# Design review: a minibinder against a LAGLIDADG homing endonuclease domain

The target was a homing endonuclease LAGLIDADG domain-containing protein from Alphaproteobacteria.

Target sequence: MARSGLQGPYPLTEKTILNLVVNALDWSSAAVFALGDVKEKKFLIRRVGHADGDLANELKHYLGQYGAFRFRFYRSTRTAYNKECRLYHQFNPKDNAKHPTKPKNTKFTCPEPFCVLSE

Starting binder sequence: QHPSLPDLLSGKEEDARRQGLANLTIAEAEEMFAKPEEFRAKFRKLLALFAPAFSDAEMADLERRLMANYYEQKAEFERRQQQ

Co-folded model of the target and the binder:
Amino acid sequence: MARSGLQGPYPLTEKTILNLVVNALDWSSAAVFALGDVKEKKFLIRRVGHADGDLANELKHYLGQYGAFRFRFYRSTRTAYNKECRLYHQFNPKDNAKHPTKPKNTKFTCPEPFCVLSE
Amino acid sequence: QHPSLPDLLSGKEEDARRQGLANLTIAEAEEMFAKPEEFRAKFRKLLALFAPAFSDAEMADLERRLMANYYEQKAEFERRQQQ
Repeated sequence: MARSGLQGPYPLTEKTILNLVVNALDWSSAAVFALGDVKEKKFLIRRVGHADGDLANELKHYLGQYGAFRFRFYRSTRTAYNKECRLYHQFNPKDNAKHPTKPKNTKFTCPEPFCVLSE
Repeated sequence: QHPSLPDLLSGKEEDARRQGLANLTIAEAEEMFAKPEEFRAKFRKLLALFAPAFSDAEMADLERRLMANYYEQKAEFERRQQQ
């Protein structure tokens, strides 16, 4: 099974979000998340995304839609966007209708060498 | 069969505490640690988004634990800056 490099999986609940995400001192850093369900003790990724400083609020939008999540904080919005793109190409998550959108006011491009969708 | 929520959270809070500065620059950490009441206020705003899910006592406990971690990491940060 390919690995995402994210922490988890954890149940997607308000309590888990607060105890794991906002209790870290870097809770406002850039982050990447993967959403999905645990089936037969495997985390099945259905959506990936990023947060630009408000991971807990972003995860809250998906309460009730997924059973579990994985996440990781990153030092910069650049590294978070790059990771989101890598996960998108690696897992082809079915709920992502399109390629990750670059953060506003940036010139970031997808780091995957054969990606034709980032332009 | 399924681990309980306390089992899933056990140990993870300590991992987060140990790694709580991993994604901050020195300048960002200095600013955060210089302004404890601004840090607390930002956390209270975020807690308000989750208020229906937690009692007042649970919210107070989360804030208490966050601020304890904040001051623990501040002390460690200041010790390292003097090395």

All structures and outcomes here were computed, and none was verified by measurement.

## The binder's loops and later helices

The first candidate combined L24N and Q73R. In the starting binder, loop residue Leu24 lay against target Asp26, and Gln73 in helix 5 rested on target Leu25. The variant was predicted to bind worse than its parent sequence, the best design so far. It could not be placed reliably on the target, and neither substitution could be blamed individually.

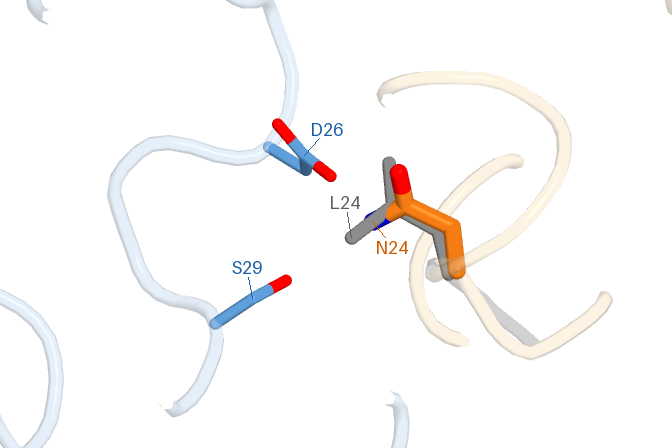
L24N beside target Asp26 and Ser29, with the old side chain gray, the new one orange and target residues blue. Throughout, dashed lines are the polar contacts of just the one model drawn; the text follows the consensus of the predictions, so the two can differ.

A53D changed a binder loop alanine that touched target Glu14. Given this substitution, predicted binding dropped. No dependable arrangement emerged, but an aspartate beside that glutamate would plausibly be repelled.

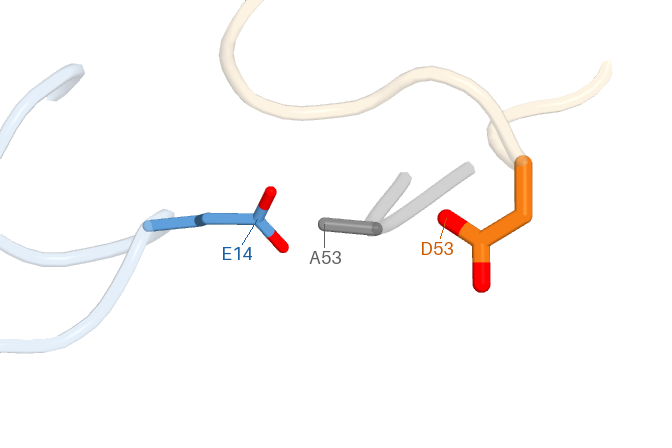
A53D laid onto the parent's pose, near target Glu14.

A53W replaced the same alanine, while R65H replaced a helix 5 arginine hydrogen-bonded to target Asn19. On computed assessment, this binder underperformed the parent sequence. Its placement was uncertain, and the cost may have come from tryptophan's bulk, histidine's shorter reach or both.

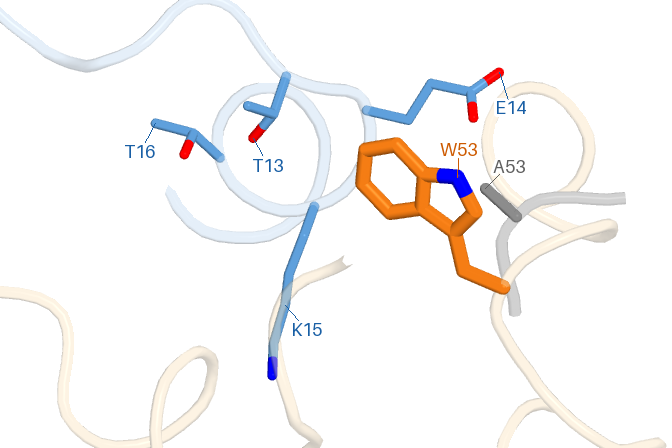
A53W overlaid on the parent's pose, with target Thr13, Glu14, Lys15 and Thr16.

Next came L46F with F50V. Binder Leu46, in helix 4, sat against target Val22, Trp27 and Ala56, and Phe50, in the following loop, covered target Glu14, Ile17, Leu18, Ala56 and Lys60. The binder ended up with weaker predicted binding and no clear docking position. Valine may have underfilled a broad site, or the added ring may have crowded its neighbours.

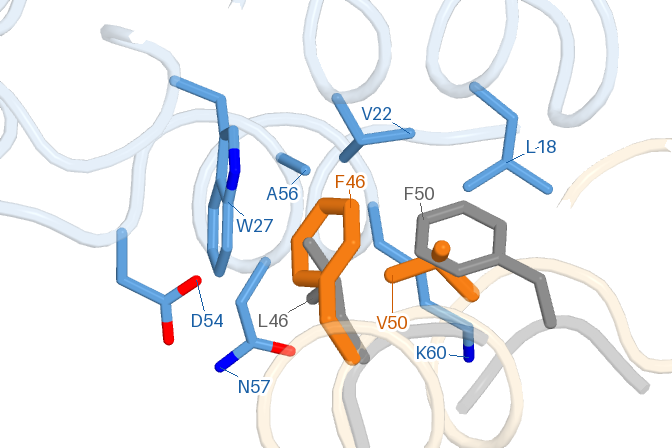
F50V and L46F on the parent's pose, among target residues including Leu18, Val22, Trp27, Ala56 and Lys60.

Y70K replaced a tyrosine in binder helix 5 that only grazed target Leu25. The variant was expected to bind worse, and it yielded no trustworthy complex. So slight an original contact did not explain the loss.

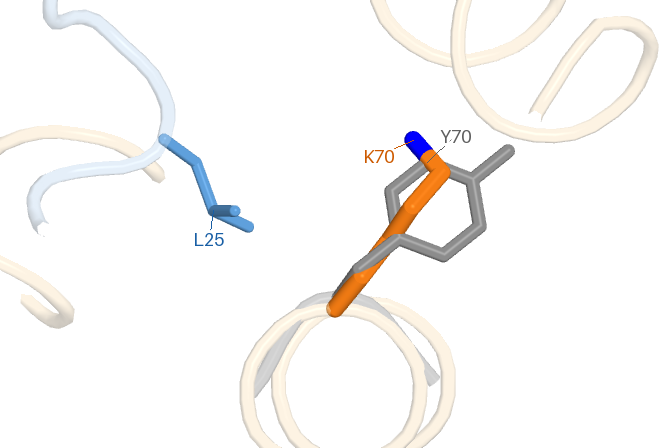
Y70K superimposed on the parent's pose, beside target Leu25.

## Helix 1 and the loop after helix 2

L5Q put a polar side chain in binder helix 1, where Leu5 leaned on target Lys15. Predicted binding stayed level, and the substitution was not kept. The binder shifted, with Gln5 now against target Phe91 and their backbones hydrogen-bonded. Binder Leu9, Lys12 and Leu24 lost contact with target Asn19, Leu20 and Asp26, respectively, so gains and losses may have cancelled.

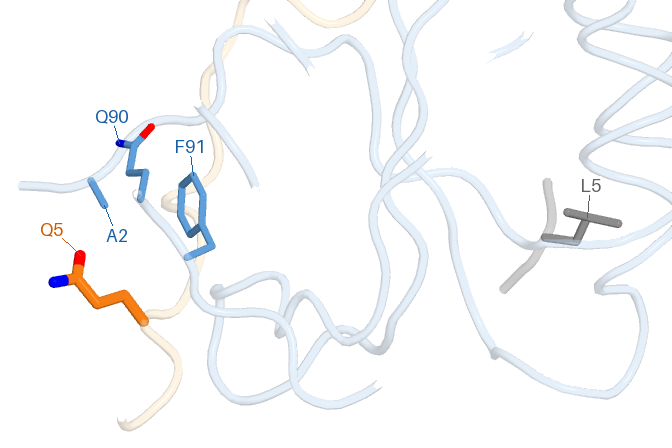
L5Q with the old binder laid onto the new pose, near target Ala2, Gln90 and Phe91.

L24Q and T25H altered neighbouring binder loop residues: Leu24 touched target Asp26, and Thr25 brushed target Arg75. In the prediction, the candidate fell short of the parent sequence, and its position was unresolved. Both polar replacements of Leu24 had now accompanied a loss, suggesting a preference for leucine, though neither was tested alone.

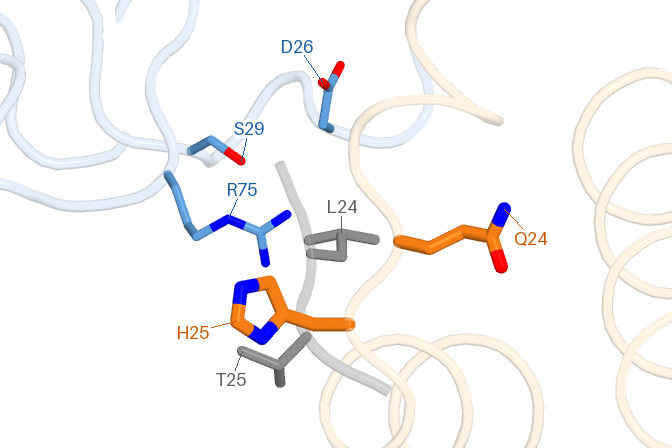
L24Q and T25H on the parent's pose, with target Asp26, Ser29 and Arg75.

## Helices 4 and 5 and the loop between them

K42L and L46E moved charges within binder helix 4. Lys42 lay along target Trp27, which Leu46 also touched, together with target Val22 and Ala56. With this pair, the binder ended up binding worse in the model, without a settled position. A carboxylate among nonpolar side chains was a plausible cause, but K42L may have contributed.

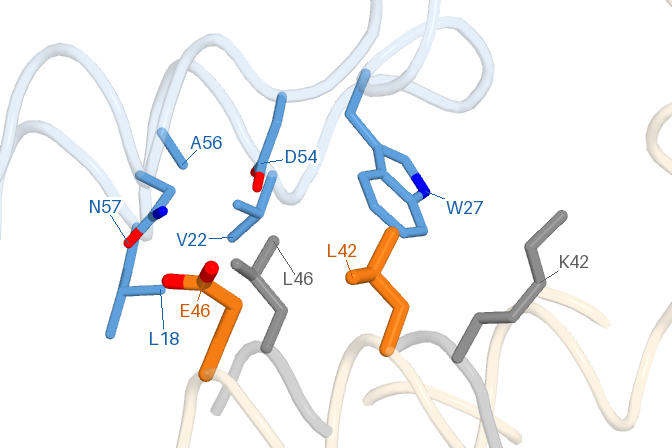
L46E and K42L on the parent's pose, among target residues including Val22, Trp27, Asp54 and Ala56.

F50D replaced only the binder loop phenylalanine that spanned target Glu14, Ile17, Leu18, Ala56 and Lys60. The variant was predicted to bind less well, and no reliable complex formed in the model. Like valine earlier, aspartate probably covered too little of the site, and it also brought negative charge near target Glu14.

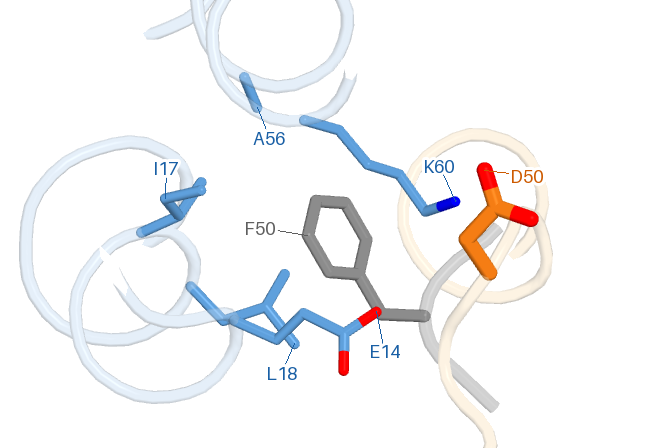
F50D overlaid on the parent's pose, with target Glu14, Ile17, Leu18, Ala56 and Lys60.

Y70H put a smaller ring at the binder helix 5 position that skimmed target Leu25. Computed binding dropped, and the placement was doubtful. Target contacts again offered no explanation, although the losses with both lysine and histidine hinted that Tyr70 supported the binder's own fold.

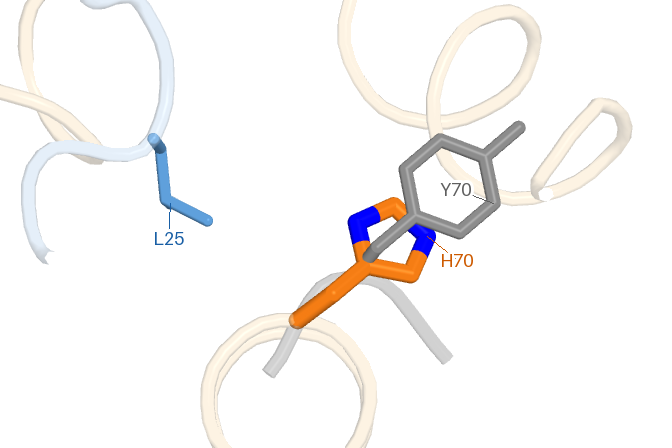
Y70H next to target Leu25.

F39Y and L66K came together. Binder Phe39, in helix 4, touched target Leu25, and Leu66, in helix 5, touched target Asn23. The candidate was predicted to outperform the parent sequence by a wide margin, and took its place.

In a shifted pose, binder Tyr39 hydrogen-bonded to the backbone of target Leu25 and contacted both it and Trp27. Binder Lys66 lay against target Val22 and Trp27 and hydrogen-bonded to the target backbone at Val21, Val22 and Ala24. Lysine's ammonium group may have suited the carbonyls exposed where that target helix ended, though neither substitution was isolated. Elsewhere, binder Gln19 gained a hydrogen bond to the backbone of target Phe73, and target Asp26 traded its hydrogen bond with binder Asn23 for a salt bridge with binder Lys42.

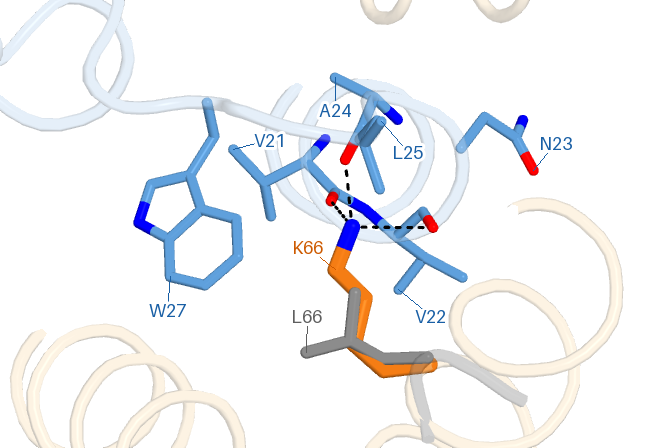
L66K with target Val21, Val22, Asn23, Ala24, Leu25 and Trp27.

## Helix 2 and the face around target Val22 and Trp27

D15L replaced an aspartate in binder helix 2 that scarcely reached target Gln7. The binder ended up with about the same predicted binding, so the parent sequence stood. Leu15 met target Tyr10, Asn19 and Leu20, while binder Arg65 lost contact with target Val22. The contacts did not show why the extra packing brought no gain.

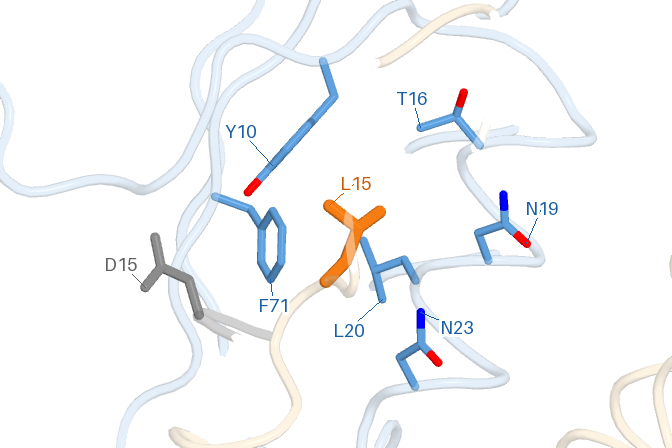
D15L with the old binder on the new pose, near target residues including Tyr10, Asn19 and Leu20.

Q19G was paired with K66I. Binder Gln19, in helix 2, touched target Arg72 and hydrogen-bonded to target Gln7 and the Phe73 backbone, while binder Lys66 bonded to the target backbone around Val22. The variant was predicted to bind far worse and had no credible docking position. Neither new residue could make side-chain hydrogen bonds, and glycine may also have loosened the helix, but these effects could not be separated.

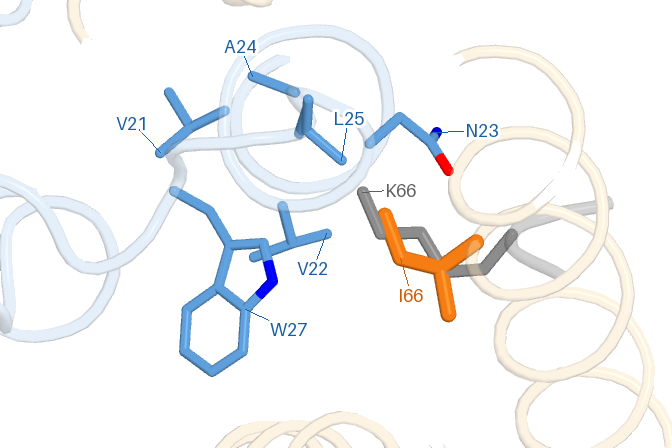
K66I beside target Val21, Val22, Asn23, Ala24, Leu25 and Trp27.

N69Y replaced an asparagine in binder helix 5 that hydrogen-bonded to the backbone of target Val22. Modelled binding held level, and the substitution was left behind. Tyr69 rested on target Leu25 and binder Leu62 reached target Leu18, but binder Asn23 let go of target Phe73 and Tyr74, and binder Arg65 of target Val22. The exchange appeared roughly even.

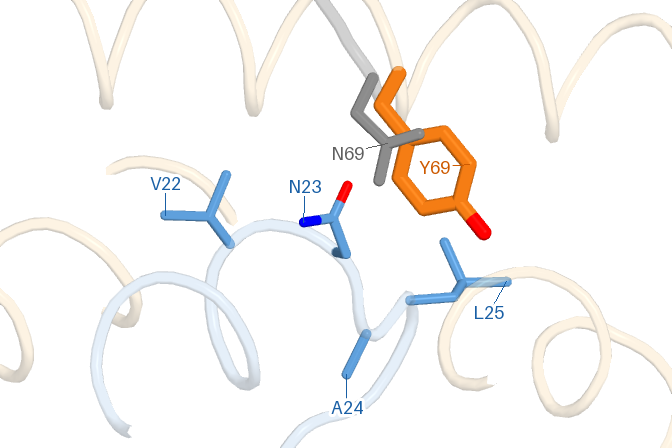
N69Y with target Val22, Asn23, Ala24 and Leu25.

F43L shrank a residue in binder helix 4 that nestled against target Val21, Val22 and Trp27. By prediction, the binder greatly underperformed the parent sequence. Leu43 retained only the Trp27 contact. Target Val21 also lost its packing with binder Leu46 and its backbone hydrogen bond with binder Lys66, though some contacts formed elsewhere. The phenylalanine ring probably both filled this hydrophobic patch and positioned its neighbours.

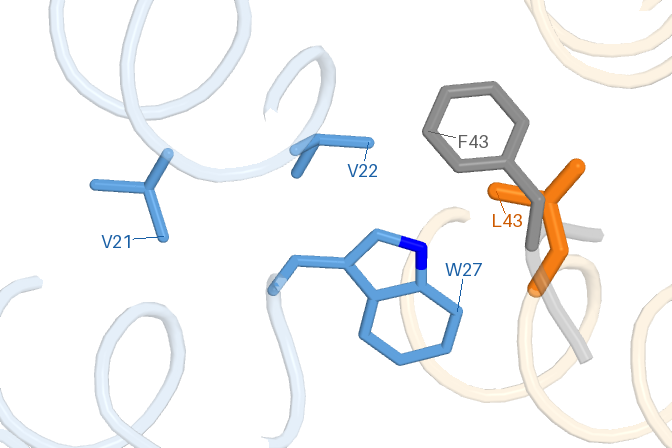
F43L against target Val21, Val22 and Trp27.

## The amino-terminal region and the Trp27 patch

S4D and Y39F changed binder Ser4, a loop residue with no consistent target contact, and Tyr39, which touched target Leu25 and Trp27 and hydrogen-bonded to the Leu25 backbone. The binder ended up with far weaker predicted binding and could not be docked convincingly. A ring without its hydroxyl may have fitted poorly, or the new charge may have disturbed the amino terminus. The pair did not establish that the hydrogen bond was required.

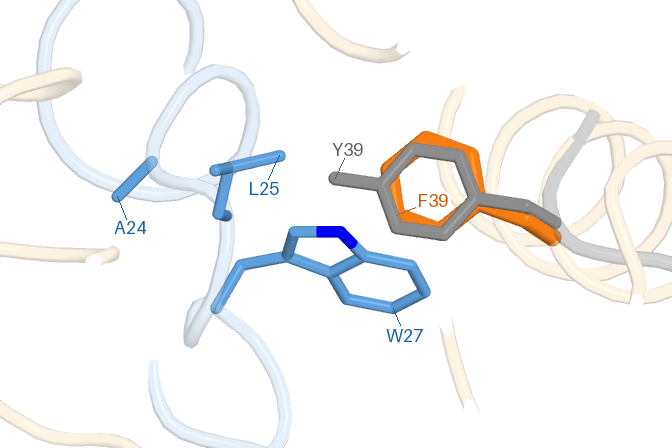
Y39F near target Ala24, Leu25 and Trp27.

K12L replaced a lysine in binder helix 2 that had no lasting target contact in the current parent. The variant was predicted to bind far better and became the parent sequence. Leu12 settled against target Tyr10, Thr16, Leu20 and Phe71. Binder Leu9 gained contacts with target Lys15 and Thr16, while the losses included binder Gln19's hydrogen bond to target Gln7. Burying leucine in this largely nonpolar patch probably drove the gain. Placement seemed to matter, since D15L had reached part of the same patch without benefit.

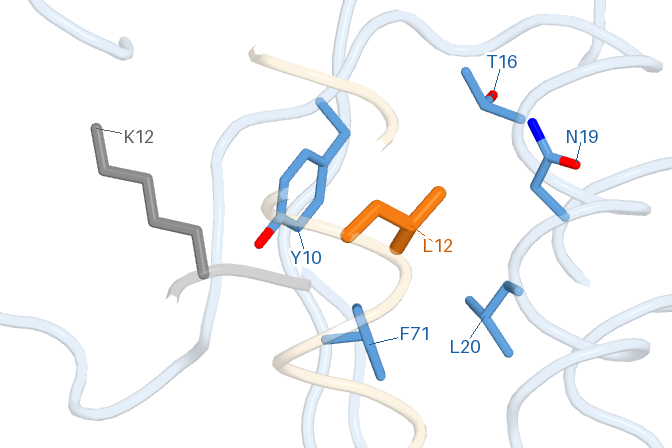
K12L with the old binder on the new pose, among target Tyr10, Thr16, Asn19, Leu20 and Phe71.

L5F came with Y39L. Binder Leu5, in helix 1, by now had no regular target partner, while Tyr39 still touched target Trp27 and Leu25 and bonded to the latter's backbone. Predicted binding rose, and both substitutions were kept. Phe5 reached target Val38, and Leu39 retained only target Trp27, showing that the tyrosine's hydrogen bond was dispensable here. Binder Leu8, Ala16 and Gln19 gained packing with target Pro9, Leu20 and Gln7, respectively, while binder Leu9 left target Lys15 and Thr16, and binder Leu12 left target Phe71. The first two helices may have seated better, but neither substitution could be credited alone.

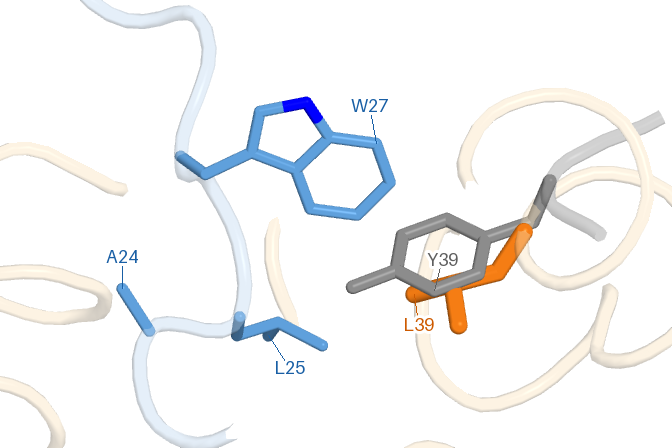
Y39L beside target Ala24, Leu25 and Trp27.

## The whole interface

That last candidate was the best overall. It differed from the start by L5F, K12L, F39L and L66K, and was predicted to bind far better, through a confidently modelled interface.

Final binder sequence: QHPSFPDLLSGLEEDARRQGLANLTIAEAEEMFAKPEELRAKFRKLLALFAPAFSDAEMADLERRKMANYYEQKAEFERRQQQ

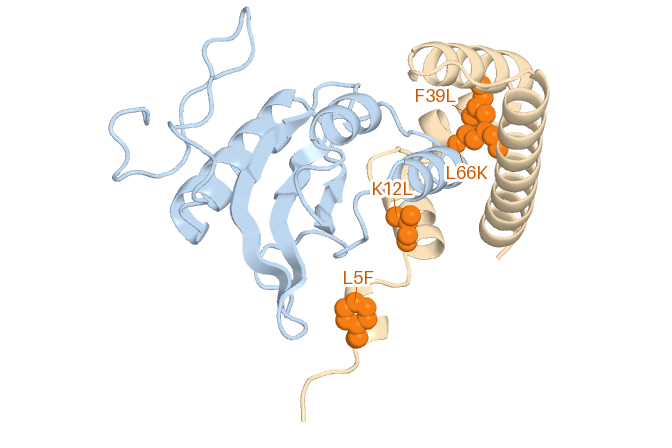
The final complex, with the target pale blue, the binder pale orange and the side chains that differ from the start as orange spheres.

The predictions favored nonpolar side chains over the target's hydrophobic patches. Single substitutions gave the clearest support to binder Leu12 against target Tyr10 and Leu20, binder Phe43 against target Val21 and Trp27, and binder Phe50 over target Ile17 and Leu18. Paired substitutions gave weaker support to leucine at binder positions 24 and 46 and phenylalanine at 5. Position 39 accommodated either tyrosine or leucine against target Trp27.

They also favored long hydrogen-bonding side chains that reached the target's backbone: binder Lys66 at target Val21, Val22 and Ala24, and binder Gln19 at target Phe73, though neither was tested alone.

The predictions argued against shrinking the rings at binder positions 43 and 50, placing acids at 50, 53 or probably 46, and removing the polar groups at 19 and 66 together. They also favored leaving binder Tyr70 in place, even though it began with only a glancing contact with the target.